Side-chain requirements for a minibinder against an Mrr domain-containing protein

The site on this target posed a problem of mixed chemistry. Aromatic and aliphatic side chains lay close to lysines, arginines and acidic residues, so a binder had to cover a nonpolar surface while accommodating charges of both signs. The target was a type IV restriction endonuclease Mrr domain-containing protein from Bdellovibrionota, possibly a single domain of it, and the starting design was a 64-residue minibinder with two helices.

Target sequence: MSSLVKKFVTSCTLTFKAFEHEVIISKNQSNMWNFMAVNKRKDKVYAVYCAPRLASAKALVKVAMKKVPPDARLVVVTSEFTIEEKMQAEQDGYTLVTLSLLSKYGTEMLDLRQRDGEEVSNLLSA

Starting binder sequence: MRRRSRRRRRRFRRALRRAKFAFEDLFEILLEDSSYMSPREAAALEDAFVQLRREIRRLRRRLR

All structures and outcomes were computed, so they are predictions of binding and not measurements. In each round a script mutated the template, meaning the best design up to that point, and the variant was compared with it.

In round 1, E32->D in the binder's first helix left predicted binding unchanged. E32 had packed against the target's K44 and Y46 and hydrogen-bonded to Y46. The shorter aspartate kept these contacts and formed a salt bridge with K44, but this brought no clear advantage, and the starting design remained the template.

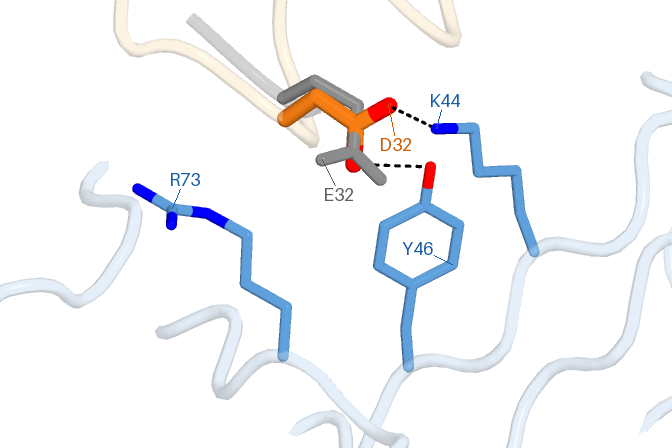
E32->D near target K44, Y46 and R73, with the old side chain in gray, the new one in orange and target residues in blue. Here and below, any dashes link polar atoms that lie close in one sampled model; the text goes by what most predictions agree on, which may be fewer bonds.

Round 2 introduced R53->L in the second helix, which was predicted to be neutral. The arginine had formed salt bridges with target E108 and D111 while lying near the like charge of R115. Leucine packed against E108 and L112 instead. New packing and relief from repulsion may have offset the lost salt bridges. The mutation was not kept.

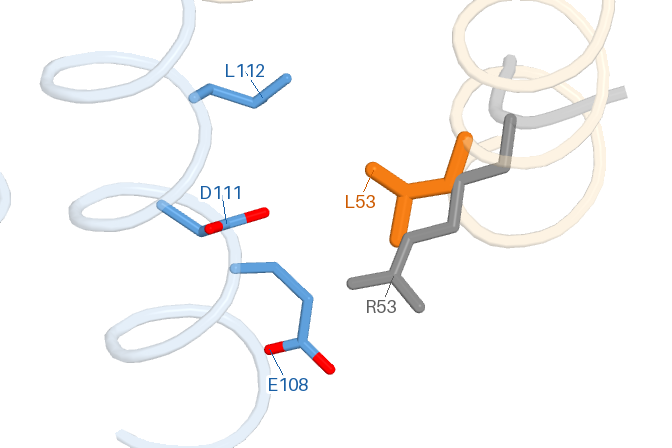
R53->L with target E108, D111 and L112.

Round 3 combined S34->Y and R53->N, and the variant was predicted to bind more tightly. In the first helix, S34 had made a backbone hydrogen bond to target K86, whereas the tyrosine packed against V97 and L101. N53 replaced the arginine's salt bridges with packing and a hydrogen bond to target E108, and binder S35 gained a hydrogen bond to the backbone of target Y94. Covering nonpolar surface with a ring was a plausible benefit, but neither mutation was tested alone, so the credit could not be divided. Both entered the template.

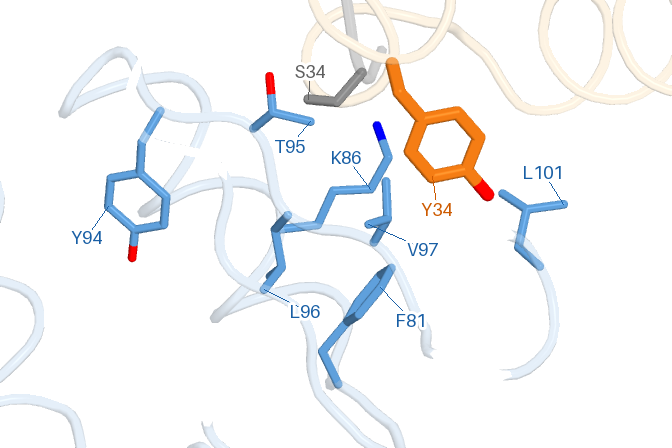
S34->Y with target residues including F81, K86, V97 and L101.

In round 4, K20->A in the first helix made no difference to predicted binding. Alanine retained the lysine's packing against target M109 and removed a positive charge from the vicinity of R113. The long side chain appeared dispensable in this background, and the template was unchanged.

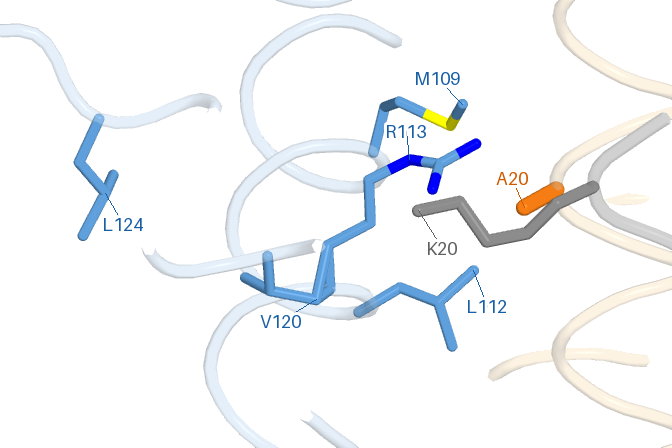
K20->A with target M109, L112 and R113.

Round 5 made the mutation L31->Q, and predicted binding was greatly reduced. This first-helix leucine had packed against target F16, Y46 and V75, with backbone hydrogen bonds to R73 and T95. The variant could not be placed reliably on the target, so its contacts were unknown. A polar amide was probably costly to bury in such nonpolar surroundings, and leucine was retained.

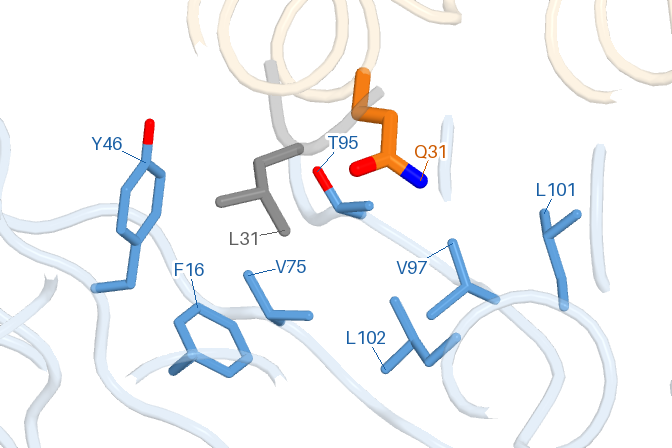
L31->Q, with the variant laid onto the earlier design's pose, among target F16, Y46, V75 and L102.

Round 6 tested R60->N in the second helix, with no change in predicted binding. The arginine had only grazed target D111, and the asparagine packed against R115. Exchanging one peripheral contact for another seemed to matter little, and the mutation was set aside.

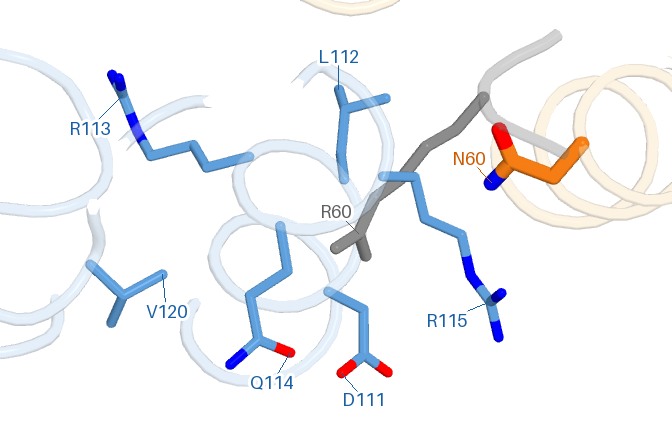
R60->N with target D111, L112 and R115.

In round 7, S35->D was predicted to destabilize the complex. The serine, in the first helix, had hydrogen-bonded to the backbone of target Y94 and L96. No dependable binding pose emerged for the variant. A serine hydroxyl can both donate and accept hydrogen bonds, while a carboxylate only accepts them and is costly to desolvate, which may explain the poorer result. Serine stayed.

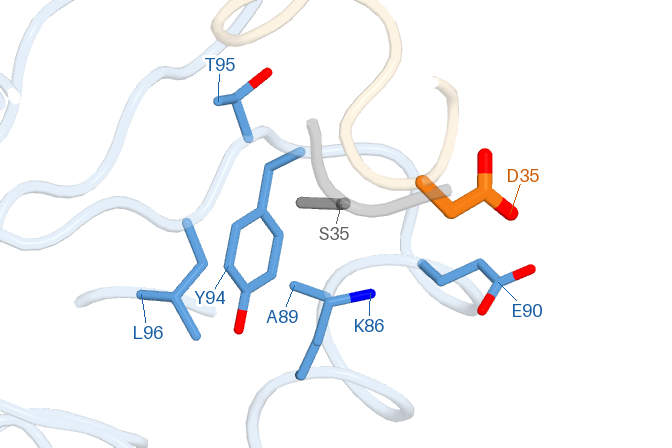
S35->D, with the variant laid onto the earlier design's pose, near target K86, E90, Y94 and L96.

Round 8 introduced F23->H in the first helix, and predicted binding was about the same. Histidine packed against target F19 and M109, as phenylalanine had. A flat aromatic ring evidently could serve here even when smaller and more polar, but it offered no gain and was not adopted.

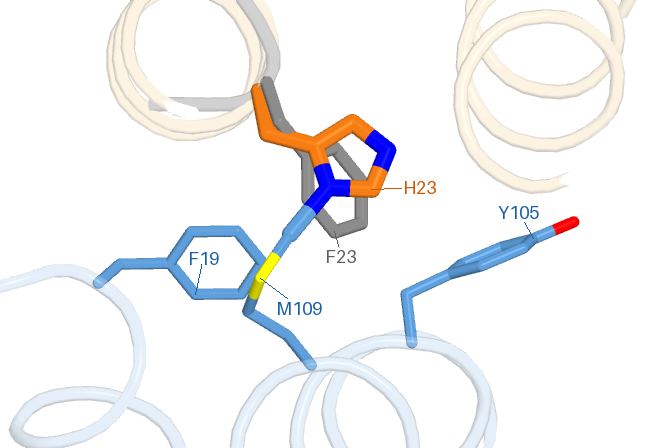
F23->H with target F19, Y105 and M109.

In round 9, the L31->F variant was predicted to bind more weakly. The model could not settle on a trustworthy pose, leaving it unclear what replaced the leucine's contacts with target F16, Y46 and V75. Phenylalanine is nonpolar but larger and more rigid. Together with the glutamine result, this suggested that the pocket selected for shape as well as hydrophobicity. L31 was kept.

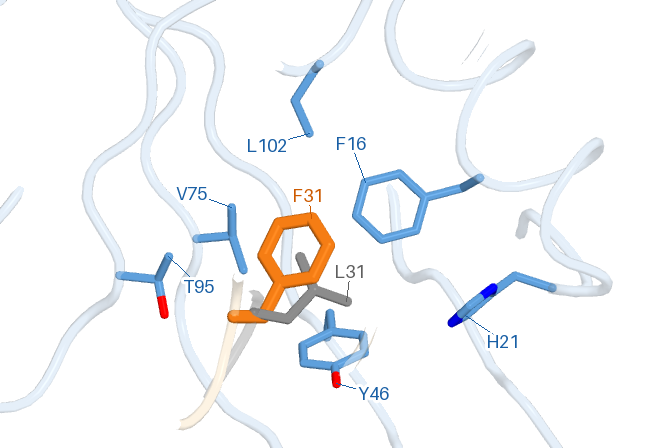
L31->F with target residues including F16, H21, Y46 and V75.

Round 10 tested F49->Q in the second helix, and predicted binding was greatly improved. The phenylalanine had packed against target Y105. Glutamine preserved that contact and also packed against and hydrogen-bonded to K104, while binder F23 and F27 both gained packing against Y105. A slimmer, polar side chain may have suited the neighboring lysine and let the first helix settle around the tyrosine. The mutation was carried forward.

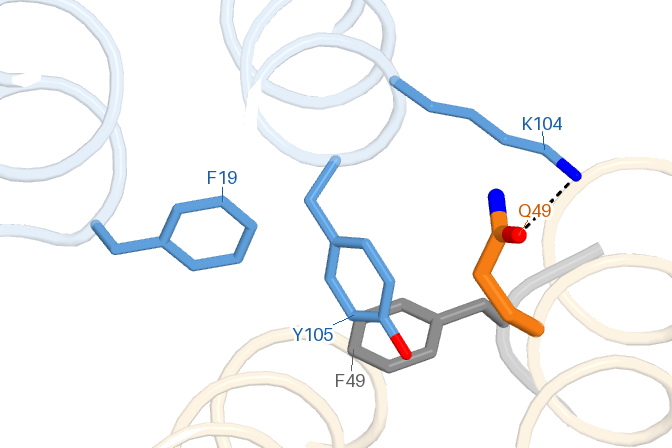
F49->Q with target F19, K104 and Y105.

In round 11, F23->Q was predicted to be deleterious. In the new template, F23 packed against target F19, Y105, E108 and M109, whereas glutamine reached only F19 and M109. A flexible amide probably covered this surface less well than a ring, and the template kept its phenylalanine.

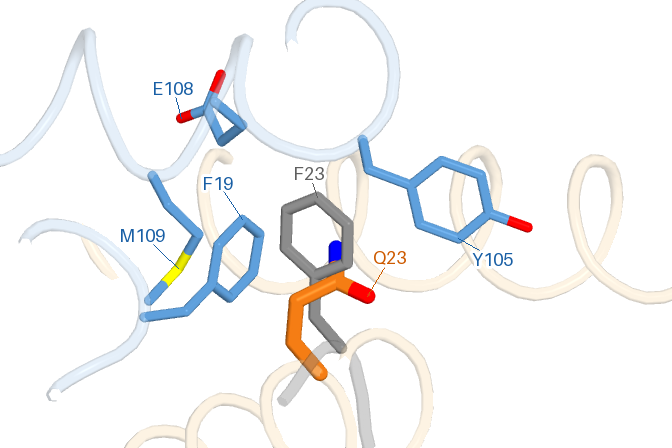
F23->Q with target F19, Y105, E108 and M109.

Round 12 introduced E46->Y in the binder's second helix, which was predicted to destabilize the complex severely. The glutamate's salt bridge with target K104 gave way to packing against K104 and Y105. Binder F23 also lost contact with target F19 and Y105, and binder L30 with V97. The lost charge pair and the added bulk beside Y105 could both have contributed. The mutation was rejected.

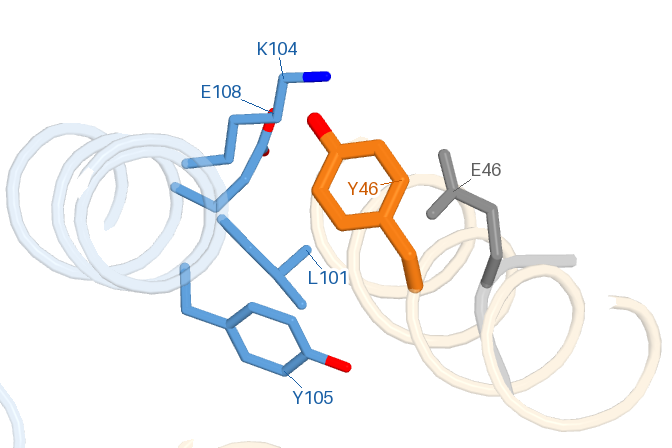
Binder E46->Y with target L101, K104, Y105 and E108.

In round 13, F23->R reduced predicted binding. Like glutamine, arginine packed against target F19 and M109 but not Y105 or E108, and it formed no salt bridge with that nearby glutamate. Since histidine had been tolerated, albeit in an earlier template, the absence of an aromatic ring seemed a better explanation than polarity alone. F23 was retained.

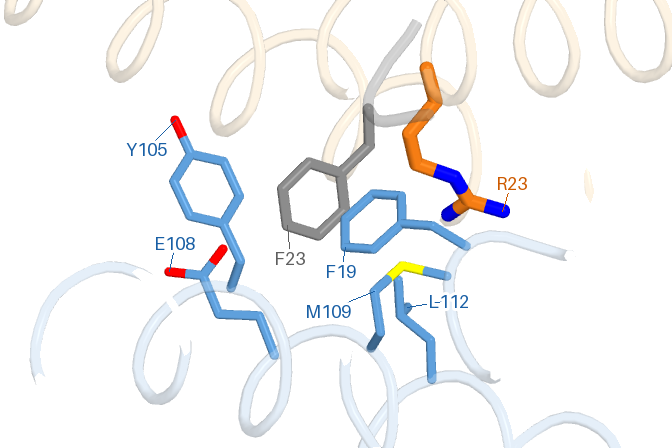
F23->R with target F19, Y105, E108 and M109.

Round 14 made the mutation R57->N in the second helix, and the variant was predicted to bind more weakly. A salt bridge with target E108 was exchanged for a hydrogen bond to R115, and binder R60 lost its packing against L112. The short, neutral side chain apparently could not replace the charge pair, so arginine stayed.

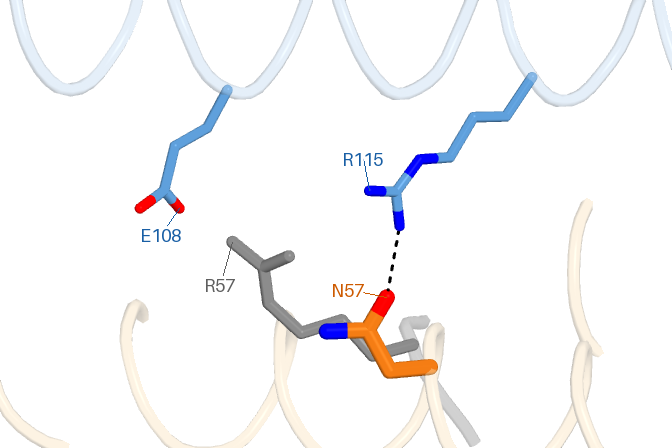
R57->N with target E108 and R115.

In round 15, E28->N in the first helix was predicted to be deleterious. The glutamate had hydrogen-bonded to target H21 and Y46 and packed against K42. Asparagine kept only the packing. It probably lacked the reach to bridge the two polar groups, and it also removed a negative charge from a lysine-rich region. It was not kept.

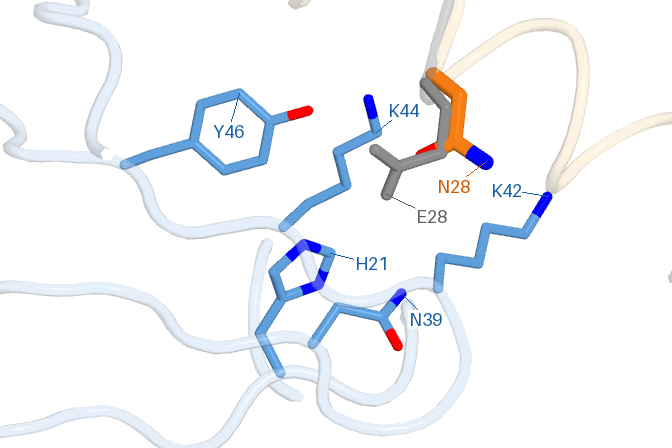
E28->N with target H21, N39, K42, K44 and Y46.

Round 16 tested E32->D on the current template, and predicted binding was improved. Aspartate retained the packing and hydrogen bond with target Y46 and the backbone hydrogen bond to R73, and added a salt bridge with K44. Elsewhere, binder K20 gained a salt bridge with target D116 and binder F21 packed against R41, although F23 lost some packing. The K44 bridge had also formed in round 1 without benefit, so the mutation's value seemed to depend on the intervening changes, for reasons the contacts did not resolve. D32 joined the template.

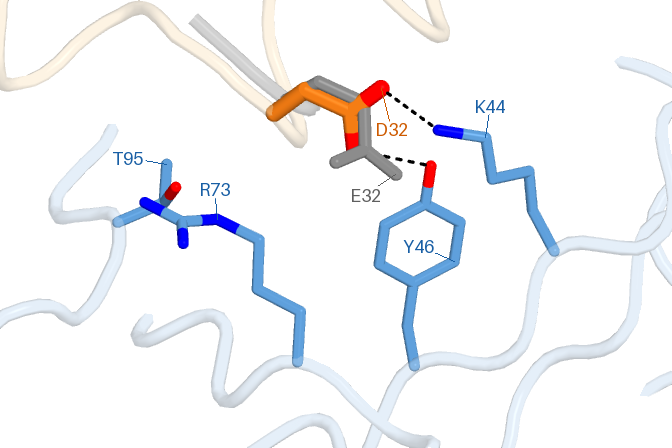
E32->D with target K44, Y46, R73 and T95.

Round 17 applied F23->Q to this template, and predicted binding was sharply reduced. F23 now packed against target Y105 and L112, whereas glutamine again lay against F19 and M109. Binder E24 lost its hydrogen bond to target N39, and binder D25 its salt bridge with R41. The ring may therefore have helped position the surrounding helix, and it was kept.

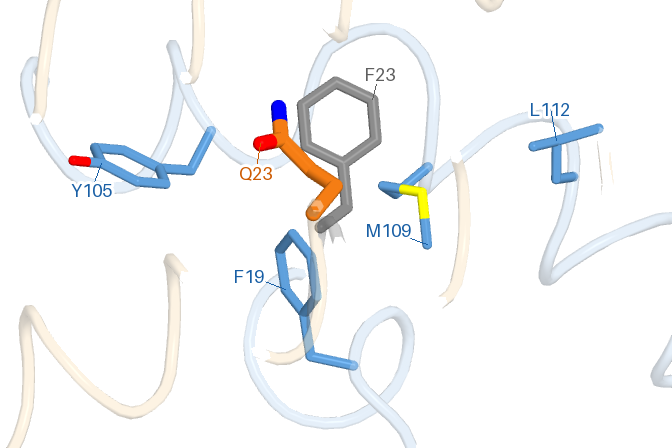
F23->Q with target F19, Y105, M109 and L112.

In round 18, M37->Q in the loop between the binder's helices was predicted to be strongly deleterious. M37 had made a backbone hydrogen bond to target K86, while Q37 made no persistent contact. Binder Y34 also lost its packing against target V97 and L101. A backbone bond does not itself require methionine, so the effect was probably indirect, perhaps through the conformation of the loop. The mutation was discarded.

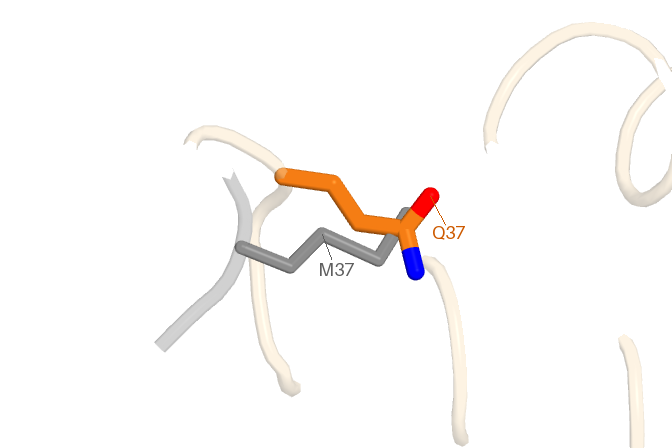
M37->Q, with the old binder laid onto the new pose and no target residue close enough to be drawn.

Round 19 introduced V50->D in the second helix, and predicted binding was unchanged. Valine had made only marginal contact with target Y105. Aspartate hydrogen-bonded to Y105 and formed a salt bridge with K104, which also paired with binder E46. The cost of desolvating the added charge may have cancelled these gains, and the template stood.

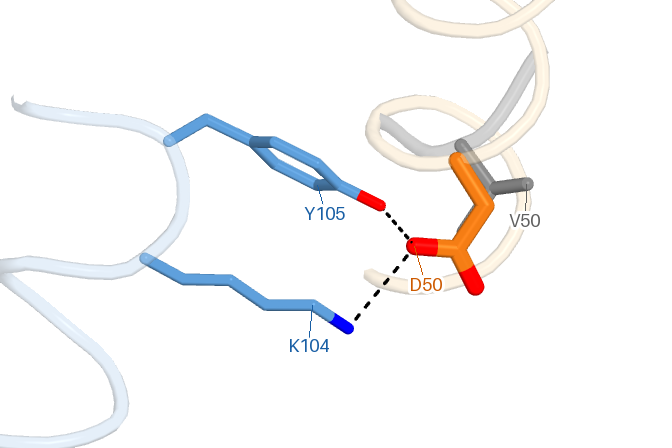
V50->D with target K104 and Y105.

The best design overall was the template from round 16, carrying E32->D, S34->Y, F49->Q and R53->N. It was predicted to bind much more tightly than the starting design, and its interface was modelled with confidence.

Final binder sequence: MRRRSRRRRRRFRRALRRAKFAFEDLFEILLDDYSYMSPREAAALEDAQVQLNREIRRLRRRLR

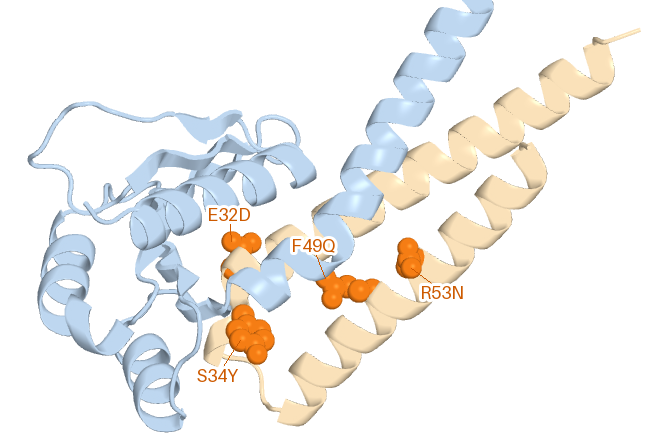
The whole final complex, with the target in pale blue, the binder in pale orange and the side chains that differ from the start as orange spheres.

Taken together, the predictions favored a nonpolar face on the binder's first helix. Position 31 called for leucine, rather than glutamine or phenylalanine, against target F16, Y46, V75 and L102. Position 23 called for an aromatic ring near target Y105, with histidine tolerated and glutamine and arginine best avoided. Binder F27 and L30 extended this face but were never varied. Tyrosine at 34 covered target F81, V97 and L101, although its predicted benefit was seen only together with asparagine at 53.

Around this face, the predictions favored polar side chains of particular length: glutamate at 28 to reach target H21 and Y46, aspartate at 32 to pair with K44 in the later background, and serine rather than aspartate at 35 against the target backbone. Methionine was preferred to glutamine at loop position 37. On the second helix, they favored glutamine at 49 and glutamate at 46 over aromatic rings beside target K104 and Y105, and arginine over asparagine at 57 near E108. Positions 20, 50 and 60 each tolerated the one substitution tried, and an added salt bridge was not by itself enough to improve predicted binding.